# Reading a binding site through one tyrosine

One tyrosine on this target does two jobs at once: its ring offers a greasy surface, and its hydroxyl can form hydrogen bonds. It belongs to 3-dehydroquinate dehydratase from Gammaproteobacteria, an enzyme of the shikimate pathway, which bacteria use to make aromatic amino acids. The binder is a small helical protein, changed by one or two substitutions at a time. Every structure and every binding effect described here was computed, not measured, and should be read as a prediction.

Target sequence: MSILIVRGPAGQGARGPVPLPRGLLGQLVASVGEAGHALSVRACGDERELLDALRLAHPSGRHALILDAGAAAGSARLARVLASLQLPRVDVDVRAARTAGFADDAKHGCLARVRGYGMQGYMLAAYILLEHLGCSGWSESVHVGT

Starting binder: MTAEEIFNELFRKATRELMEAFEPVMQVVRNYRSNPEISKEEYQAQYEEKKKKLDASHEKFEREMKALQ

Computed backbone of the complex, before any changes:
Amino acid sequence: MSILIVRGPAGQGARGPVPLPRGLLGQLVASVGEAGHALSVRACGDERELLDALRLAHPSGRHALILDAGAAAGSARLARVLASLQLPRVDVDVRAARTAGFADDAKHGCLARVRGYGMQGYMLAAYILLEHLGCSGWSESVHVGT
Amino acid sequence: MTAEEIFNELFRKATRELMEAFEPVMQVVRNYRSNPEISKEEYQAQYEEKKKKLDASHEKFEREMKALQ
Repeated sequence: MSILIVRGPAGQGARGPVPLPRGLLGQLVASVGEAGHALSVRACGDERELLDALRLAHPSGRHALILDAGAAAGSARLARVLASLQLPRVDVDVRAARTAGFADDAKHGCLARVRGYGMQGYMLAAYILLEHLGCSGWSESVHVGT
Repeated sequence: MTAEEIFNELFRKATRELMEAFEPVMQVVRNYRSNPEISKEEYQAQYEEKKKKLDASHEKFEREMKALQ
């Protein structure tokens, strides 16, 4: 099973996000792998790349998403693409102010929105998503532990 | 160790601490969703109590990162 982290642009110009720290990436790979999933990361330089990556996620065999929309947050085109996605998704906002809560936000079509934890938010998002995949009826593939 | 290696190790350790503080927060959420006898007020009180520890862990990490700059 495959989990995709999709990372939006750093700004309104065509500029990709700052690379994930290797320590964080290593922990994400380990946690996802222990749950029996593969992890991929796609960094997008602009909104068009982001929309293309999202449109191709399901045809590419991805089972779940972690979305960090970056500067494309709030785009009407992004909202339309997300409304058509059939994949479980957790949204991360690395720039949001601290004290943002976790919410079940069915009106945004995601399992949760993780805000206020900077890049550590990816670990929280991965935890939420992996728990859903282990407990969801449509994600009932049994994670085989050792 | 290089400066990058020091940063990555601090990030790994701080994230481990964060995830340890997150587990109780998720347990509060799971309990509320599975037990209709838990009042919203009790849920909010427990959630805020556990979230304080989560947020404190993240704030400690931010202070440590600033100290490295």

## The starting interface

The tyrosine is Tyr127 of the target. Around it lay target residues Leu124, Ile128 and Glu131, all facing helix 1 of the binder. Binder residues Met19, Phe22 and Met26 covered the greasy parts, while Glu23 and Arg30 hydrogen-bonded to Tyr127. Farther along helix 1, Phe11 met the target's Pro21, Leu24, Met119 and Gln120. Helix 2 of the binder lay against the target's loops, near Arg98, Phe102 and Tyr117. Each mutant was built on the running best and replaced it only if its predicted binding was better.

## Helix 1 over the greasy patch

The first mutant put lysine in place of Phe11 and methionine in place of Phe22, both on helix 1. Phe11 touched Pro21, Leu24, Met119 and Gln120 of the target; Phe22 lay against Leu124, Tyr127 and Ile128. Predicted binding to the target was greatly diminished by the pair, and the starting design remained the running best. The model could not settle on a position for either new side chain. A charged lysine probably suits a greasy pocket poorly, but the two effects cannot be separated.

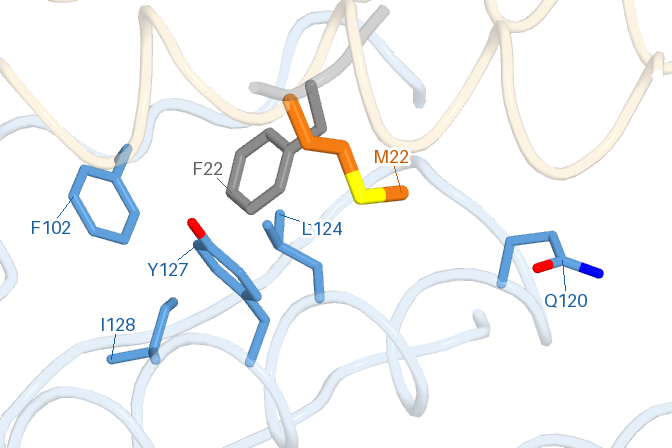
The old side chain (gray) and the new one (orange) for methionine in place of Phe22, with target residues Phe102, Gln120, Leu124, Tyr127 and Ile128 in blue. Only one of the repeated predictions is pictured each time, with dashes for its possible hydrogen bonds; a bond that most other predictions lack is treated as absent in the text.

Next came leucine in place of Met19 on helix 1 and valine in place of His58 on helix 2. Met19 touched the target's Met123, Leu124 and Tyr127; His58 lay on Tyr117 and hydrogen-bonded to Gln120. From what the model says, this pair likely diminishes binding, and it was not kept. Leu19 lost Leu124, and Val58 touched Arg98 and Tyr117 but could not replace the hydrogen bond. That loss is a plausible cause, though the leucine may share the blame.

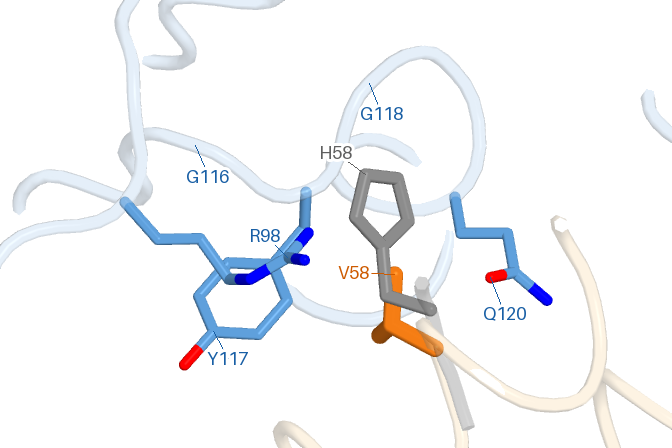
Valine in place of His58, beside target residues Arg98, Gly116, Tyr117, Gly118 and Gln120.

Another pair on helix 1 placed tyrosine at Met19 and serine at Glu23, the residue that hydrogen-bonded to the target's Tyr127. Predicted binding by this mutant trailed that of the running best by a wide margin, so both substitutions were dropped. Tyr19 reached Trp138 and hydrogen-bonded to Glu131, yet the whole binder shifted, Phe7 left Pro21, and Ser23 made no steady contact. The bulkier tyrosine may have forced the shift, but the serine could also have contributed.

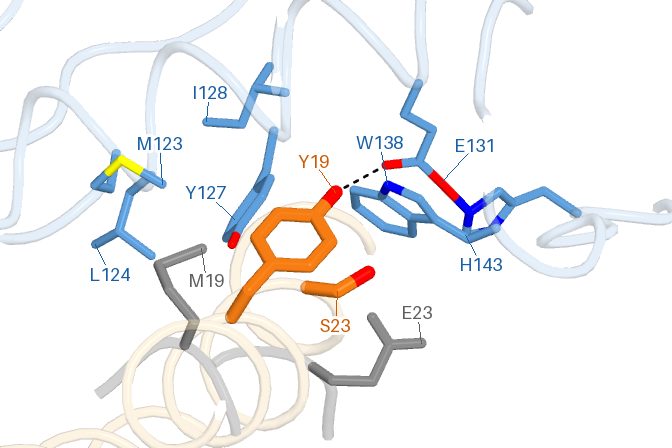
Tyrosine in place of Met19 and serine in place of Glu23, near target residues Met123, Leu124, Tyr127, Ile128, Glu131, Trp138 and His143.

## The middle of helix 1

Serine in place of Ala14 was a small change at a residue that only grazed the target's Gln120. With it, predicted binding came out stronger than for the running best, and Ser14 was carried forward. Ser14 itself still only grazed Gln120. Elsewhere, the side chain of Asn8 gained a hydrogen bond to the backbone of the target's Gly23, and Thr15 moved its hydrogen bond from Gln120 to Gln27. The contacts at position 14 do not explain the gain.

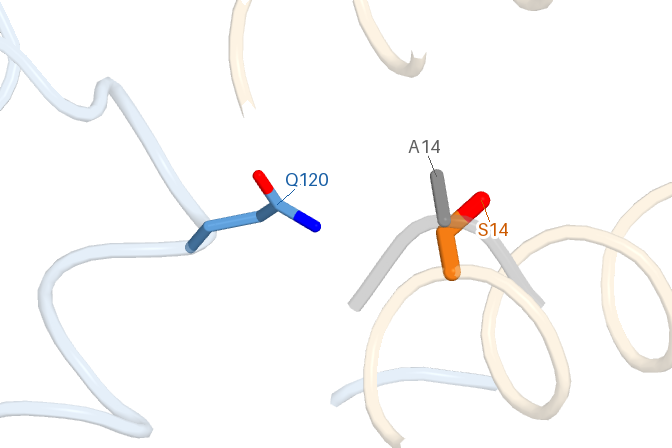
Serine in place of Ala14, next to target residue Gln120.

On top of Ser14, the next mutant combined arginine in place of Leu18 with isoleucine in place of Phe22. Leu18 touched the target's Gln120 and Leu124, while Phe22 covered Leu124, Tyr127 and Ile128. Consider this pair, which is predicted to worsen binding greatly; it went no further. Arg18 kept only a hydrogen bond to Gln120, Ile22 met the same residues as before, and the binder shifted. Arginine's charge probably fits badly beside Leu124, although the isoleucine may also have cost something.

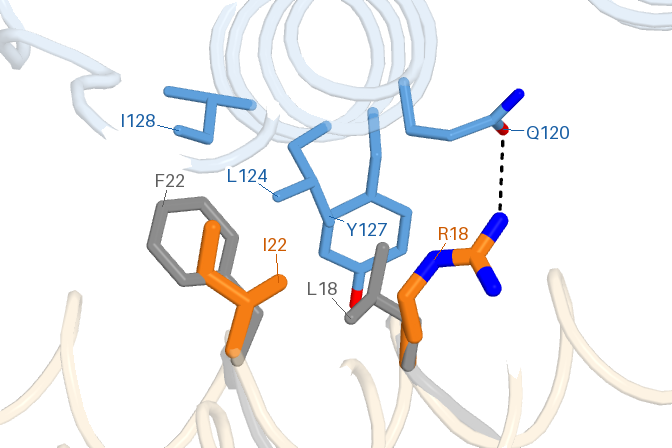
Arginine in place of Leu18 and isoleucine in place of Phe22, with the old binder laid onto the new pose, near target residues Gln120, Leu124, Tyr127 and Ile128.

Here glutamate in place of Phe22 and lysine in place of Glu23 were examined together, swapping a greasy ring for a negative charge and a negative charge for a positive one. Predicted binding to the target was diminished by them, and neither was kept. Glu22 still touched Leu124 and Ile128 but came close to the like-charged Glu131. Lys23 grazed Glu131 and lost the hydrogen bond to Tyr127. Repulsion at position 22 is a likely factor, not an isolated one.

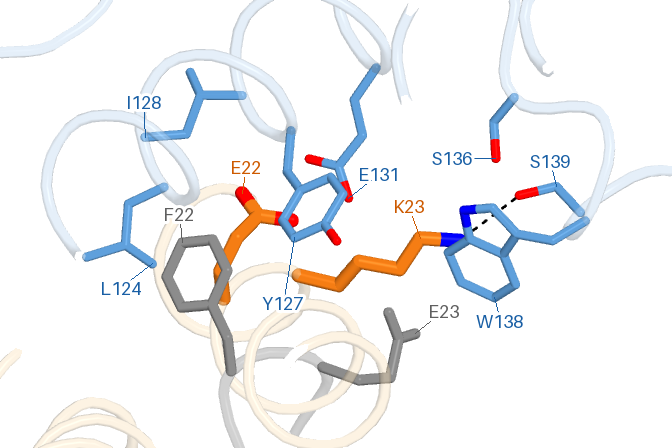
Glutamate in place of Phe22 and lysine in place of Glu23, near target residues Leu124, Tyr127, Ile128, Glu131, Ser136, Trp138 and Ser139.

Glutamate in place of Arg16 reversed a charge on helix 1 at a residue with no steady contact to the target. From what the model says, it likely has almost no effect on binding, and the running best stood. Glu16 only grazed Gln27, a neutral residue, which probably explains why the reversal mattered so little.

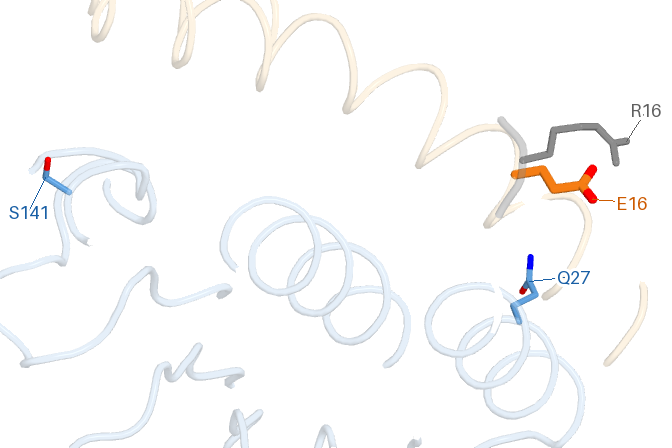
Glutamate in place of Arg16, near target residues Gln27 and Ser141.

Two more helix 1 substitutions were paired: glutamine in place of Thr15, and isoleucine in place of Arg30. Thr15 touched the target's Gln27 and Met123 and hydrogen-bonded to Gln27; Arg30 hydrogen-bonded to Tyr127 and formed a salt bridge with Glu131. Predicted binding by this mutant trailed that of the running best, and it was set aside. Gln15 kept its neighbors and hydrogen-bonded to Ser31, while Ile30 turned to Trp138. Isoleucine cannot make a salt bridge, a likely loss, but the pair leaves the share of each open.

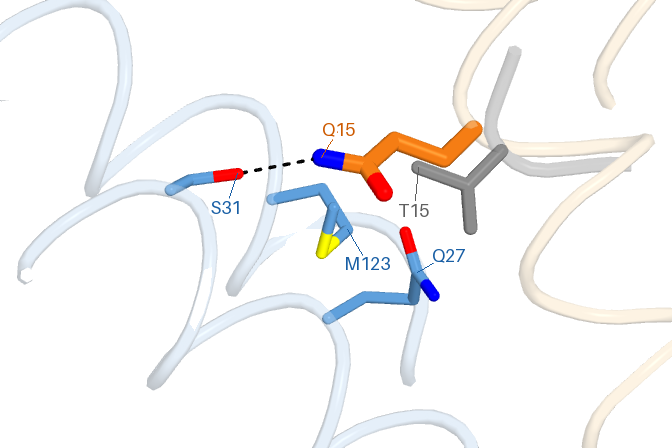
Glutamine in place of Thr15, near target residues Gln27, Ser31 and Met123.

## Around Tyr117, and back to Tyr127

Isoleucine in place of Leu54 was tested on helix 2, where the leucine touched the target's Tyr117 and Leu124. With it, predicted binding came out much weaker than for the running best, so Leu54 stayed. Ile54 kept Tyr117 but lost Leu124, and hydrogen bonds from Thr15 and Lys51 also disappeared. The two side chains are equal in size but branch differently, so shape is the likely reason.

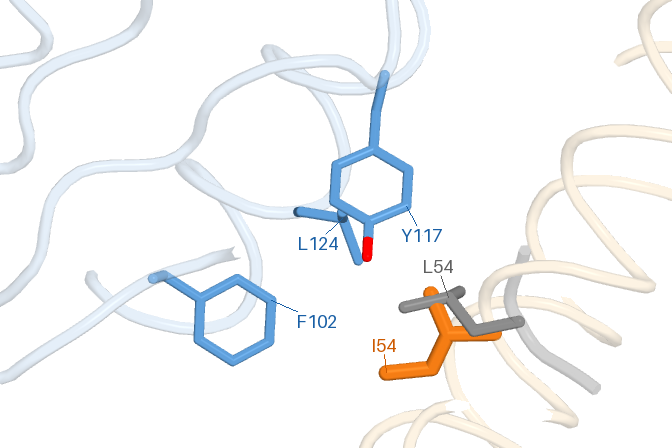
Isoleucine in place of Leu54, near target residues Phe102, Tyr117 and Leu124.

Threonine in place of Lys51, also on helix 2, removed a side chain that hydrogen-bonded to the target's Tyr117 but sat near the like-charged Arg98. Consider this substitution, which is predicted to leave binding nearly alone; it was not adopted. Thr51 made no steady contact, and the binder shifted. Losing a hydrogen bond while relieving a repulsion may have roughly balanced out.

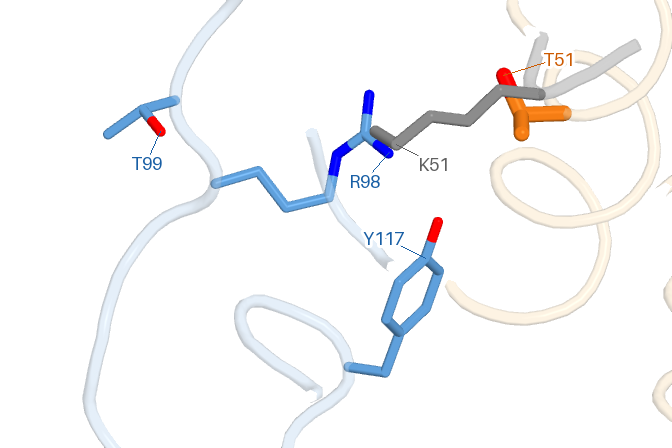
Threonine in place of Lys51, near target residues Arg98, Thr99 and Tyr117.

Here glutamate in place of Met26 was examined, back on helix 1, where the methionine lay against the target's Tyr127. Predicted binding to the target was diminished by it, and Met26 was retained. Glu26 still touched Tyr127, but the neighboring Glu23 lost its hydrogen bond to that residue. A charged side chain is probably a poorer partner for the ring than a greasy one.

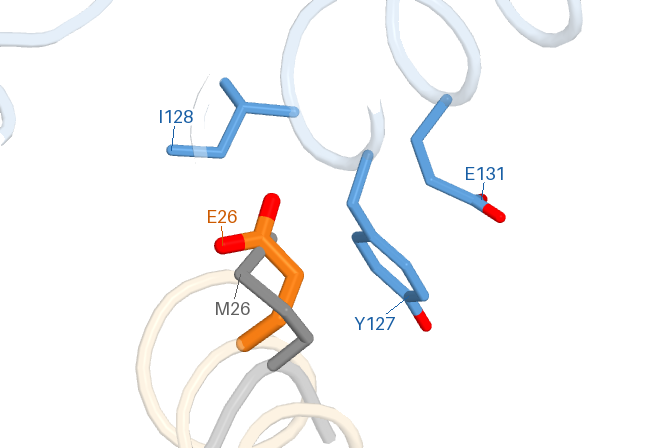
Glutamate in place of Met26, near target residues Tyr127, Ile128 and Glu131.

Valine in place of His58 returned, this time alone. In the running best, the side chain of His58 hydrogen-bonded to Gln120 and to the backbone of Tyr117, whose surface it also covered. From what the model says, the substitution likely diminishes binding greatly, so the histidine remained. Val58 touched only Tyr117. Valine cannot form side-chain hydrogen bonds, which is the likely reason, and this result shows that the substitution is costly without any change at Met19.

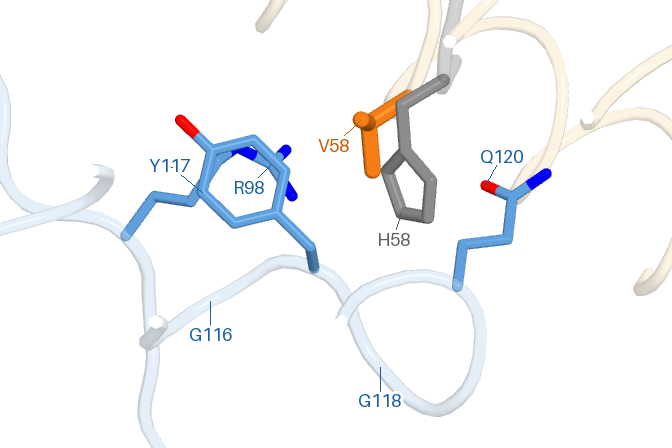
Valine in place of His58, introduced alone, near target residues Arg98, Gly116, Tyr117, Gly118 and Gln120.

## Helix 2 from Phe102 to Gln120

Asparagine replaced both Tyr43 and Gln44 near the start of helix 2. Tyr43 had no steady contact with the target, and Gln44 touched Phe102. Predicted binding by this mutant resembled that of the running best, which was left unchanged. Neither asparagine made a steady contact. The touch on Phe102 was apparently worth little, although two small opposing effects could also cancel.

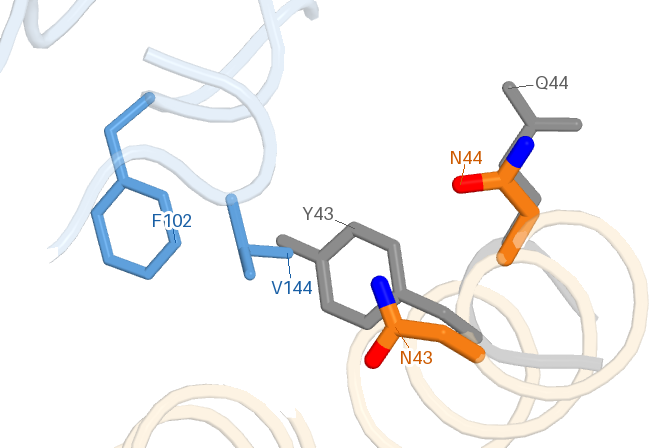
Asparagine in place of Tyr43 and of Gln44, near target residues Phe102 and Val144.

Valine in place of Phe61 shortened a helix 2 side chain that lay against the target's Gln120. With it, predicted binding came out weaker than for the running best, and Phe61 was kept. Val61 only grazed Gln120, and Lys51 lost its hydrogen bond to Tyr117. Valine is probably too small to cover the same surface.

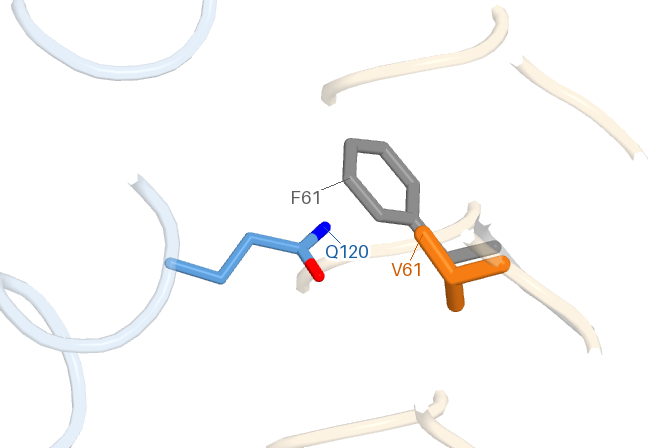
Valine in place of Phe61, near target residue Gln120.

A pair spanning both helices put aspartate at Glu23, which hydrogen-bonded to the target's Tyr127, and phenylalanine at Leu54, which touched Tyr117 and Leu124. Consider this pair, which is predicted to worsen binding greatly; it was discarded. Asp23 kept the hydrogen bond and Phe54 kept both neighbors, but Asn8 and Thr15 lost hydrogen bonds. The bulkier Phe54 may have disturbed the fit, though the pair does not prove it.

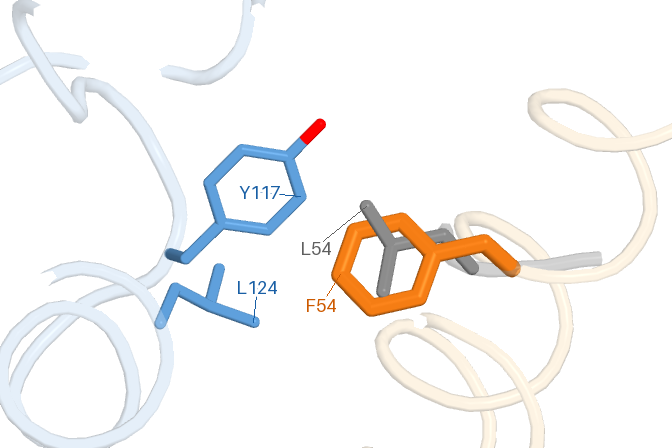
Phenylalanine in place of Leu54, near target residues Tyr117 and Leu124.

## Phe22, Arg98 and the Gly23 edge

Here tyrosine in place of Phe22 was examined alone, adding just a hydroxyl to the ring that covered the target's Leu124, Tyr127 and Ile128. Predicted binding to the target was greatly diminished by it, and Phe22 stayed. Tyr22 met the same three residues, but Phe11 left Pro21 and Asn8 lost its hydrogen bond to Gly23. Burying a polar hydroxyl among greasy neighbors is the likely cost.

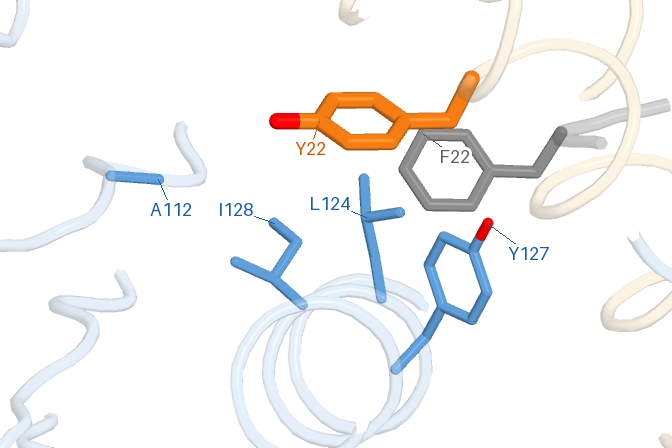
Tyrosine in place of Phe22, near target residues Ala112, Leu124, Tyr127 and Ile128.

Glutamine in place of Glu59 removed a negative charge from helix 2, where the glutamate formed a salt bridge with the target's Arg98. From what the model says, it likely has almost no effect on binding, and Glu59 was left in place. Gln59 still touched Arg98, while Asp55 lost its own salt bridge there and Lys51 moved away from the arginine. Less attraction and less repulsion may have offset each other.

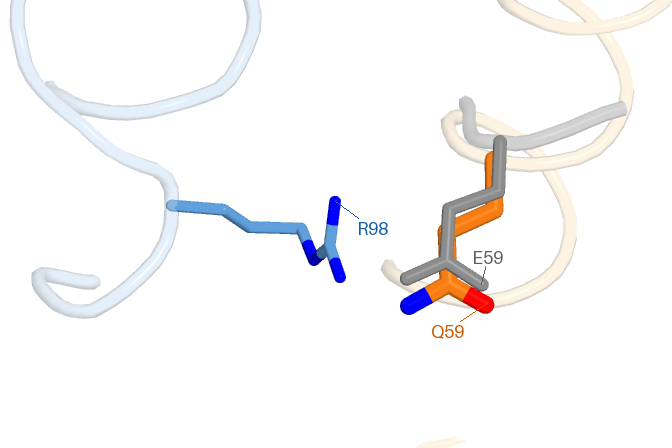
Glutamine in place of Glu59, near target residue Arg98.

Two helix 1 substitutions came together: valine in place of Arg12, whose backbone hydrogen-bonded to the target's Gln27, and glutamate in place of Val29, which had no steady contact. Predicted binding by this mutant surpassed that of the running best, so both were carried forward. Val12 kept the backbone hydrogen bond and added contact with Gly23 and Gln27; Glu29 still touched nothing steadily. Valine's greasy surface may have helped, but the pair leaves the credit undivided.

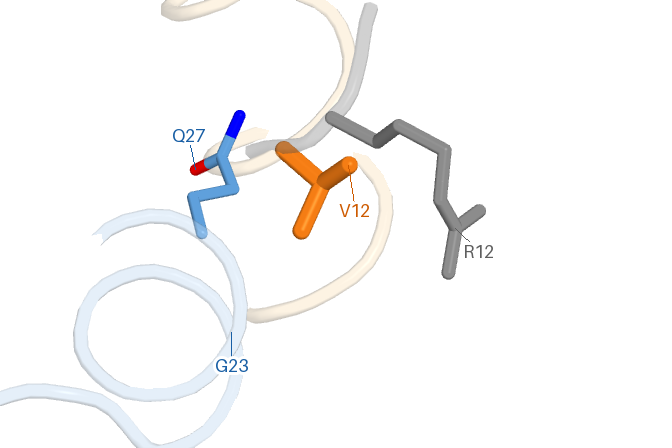
Valine in place of Arg12, near target residues Gly23 and Gln27.

That last mutant was the overall best, and its predicted binding was far stronger than the starting design's. It carries Val12, Ser14 and Glu29.

Final binder: MTAEEIFNELFVKSTRELMEAFEPVMQVERNYRSNPEISKEEYQAQYEEKKKKLDASHEKFEREMKALQ

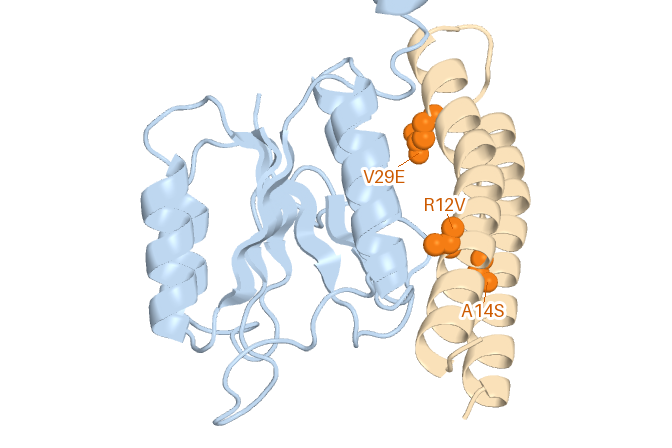
The whole final complex, with the target in pale blue, the binder in pale orange and the side chains that differ from the start as orange spheres.

## What this target wants from a binder

The predictions favor a greasy stripe along helix 1. Phe22 is its clearest position: tyrosine alone was costly, and methionine, isoleucine and glutamate all appeared in weaker pairs. A large, wholly nonpolar ring seems to suit Leu124, Tyr127 and Ile128. Met26 should stay greasy over Tyr127, since glutamate alone weakened predicted binding. Phe11, Leu18 and Met19 probably belong to the same stripe, but they were changed only in pairs.

Polar partners matter at its edges. Glu23 and Arg30 suit Tyr127, and Arg30 also suits Glu131, though again the evidence comes from pairs. On helix 2, the predictions favor a side chain at position 58 that can hydrogen-bond near Tyr117 and Gln120, as histidine does. They favor leucine at 54, where isoleucine alone did badly, and a broad ring at 61, where valine fell short.

Positions 16, 51 and 59 appear tolerant of the substitutions tried, as do 43 and 44 together. Serine at 14 is favored without a clear reason, and valine at 12 with glutamate at 29 is favored only as a pair. Above all, the predictions advise against polar groups in the greasy stripe and against trading away the hydrogen bonds of His58.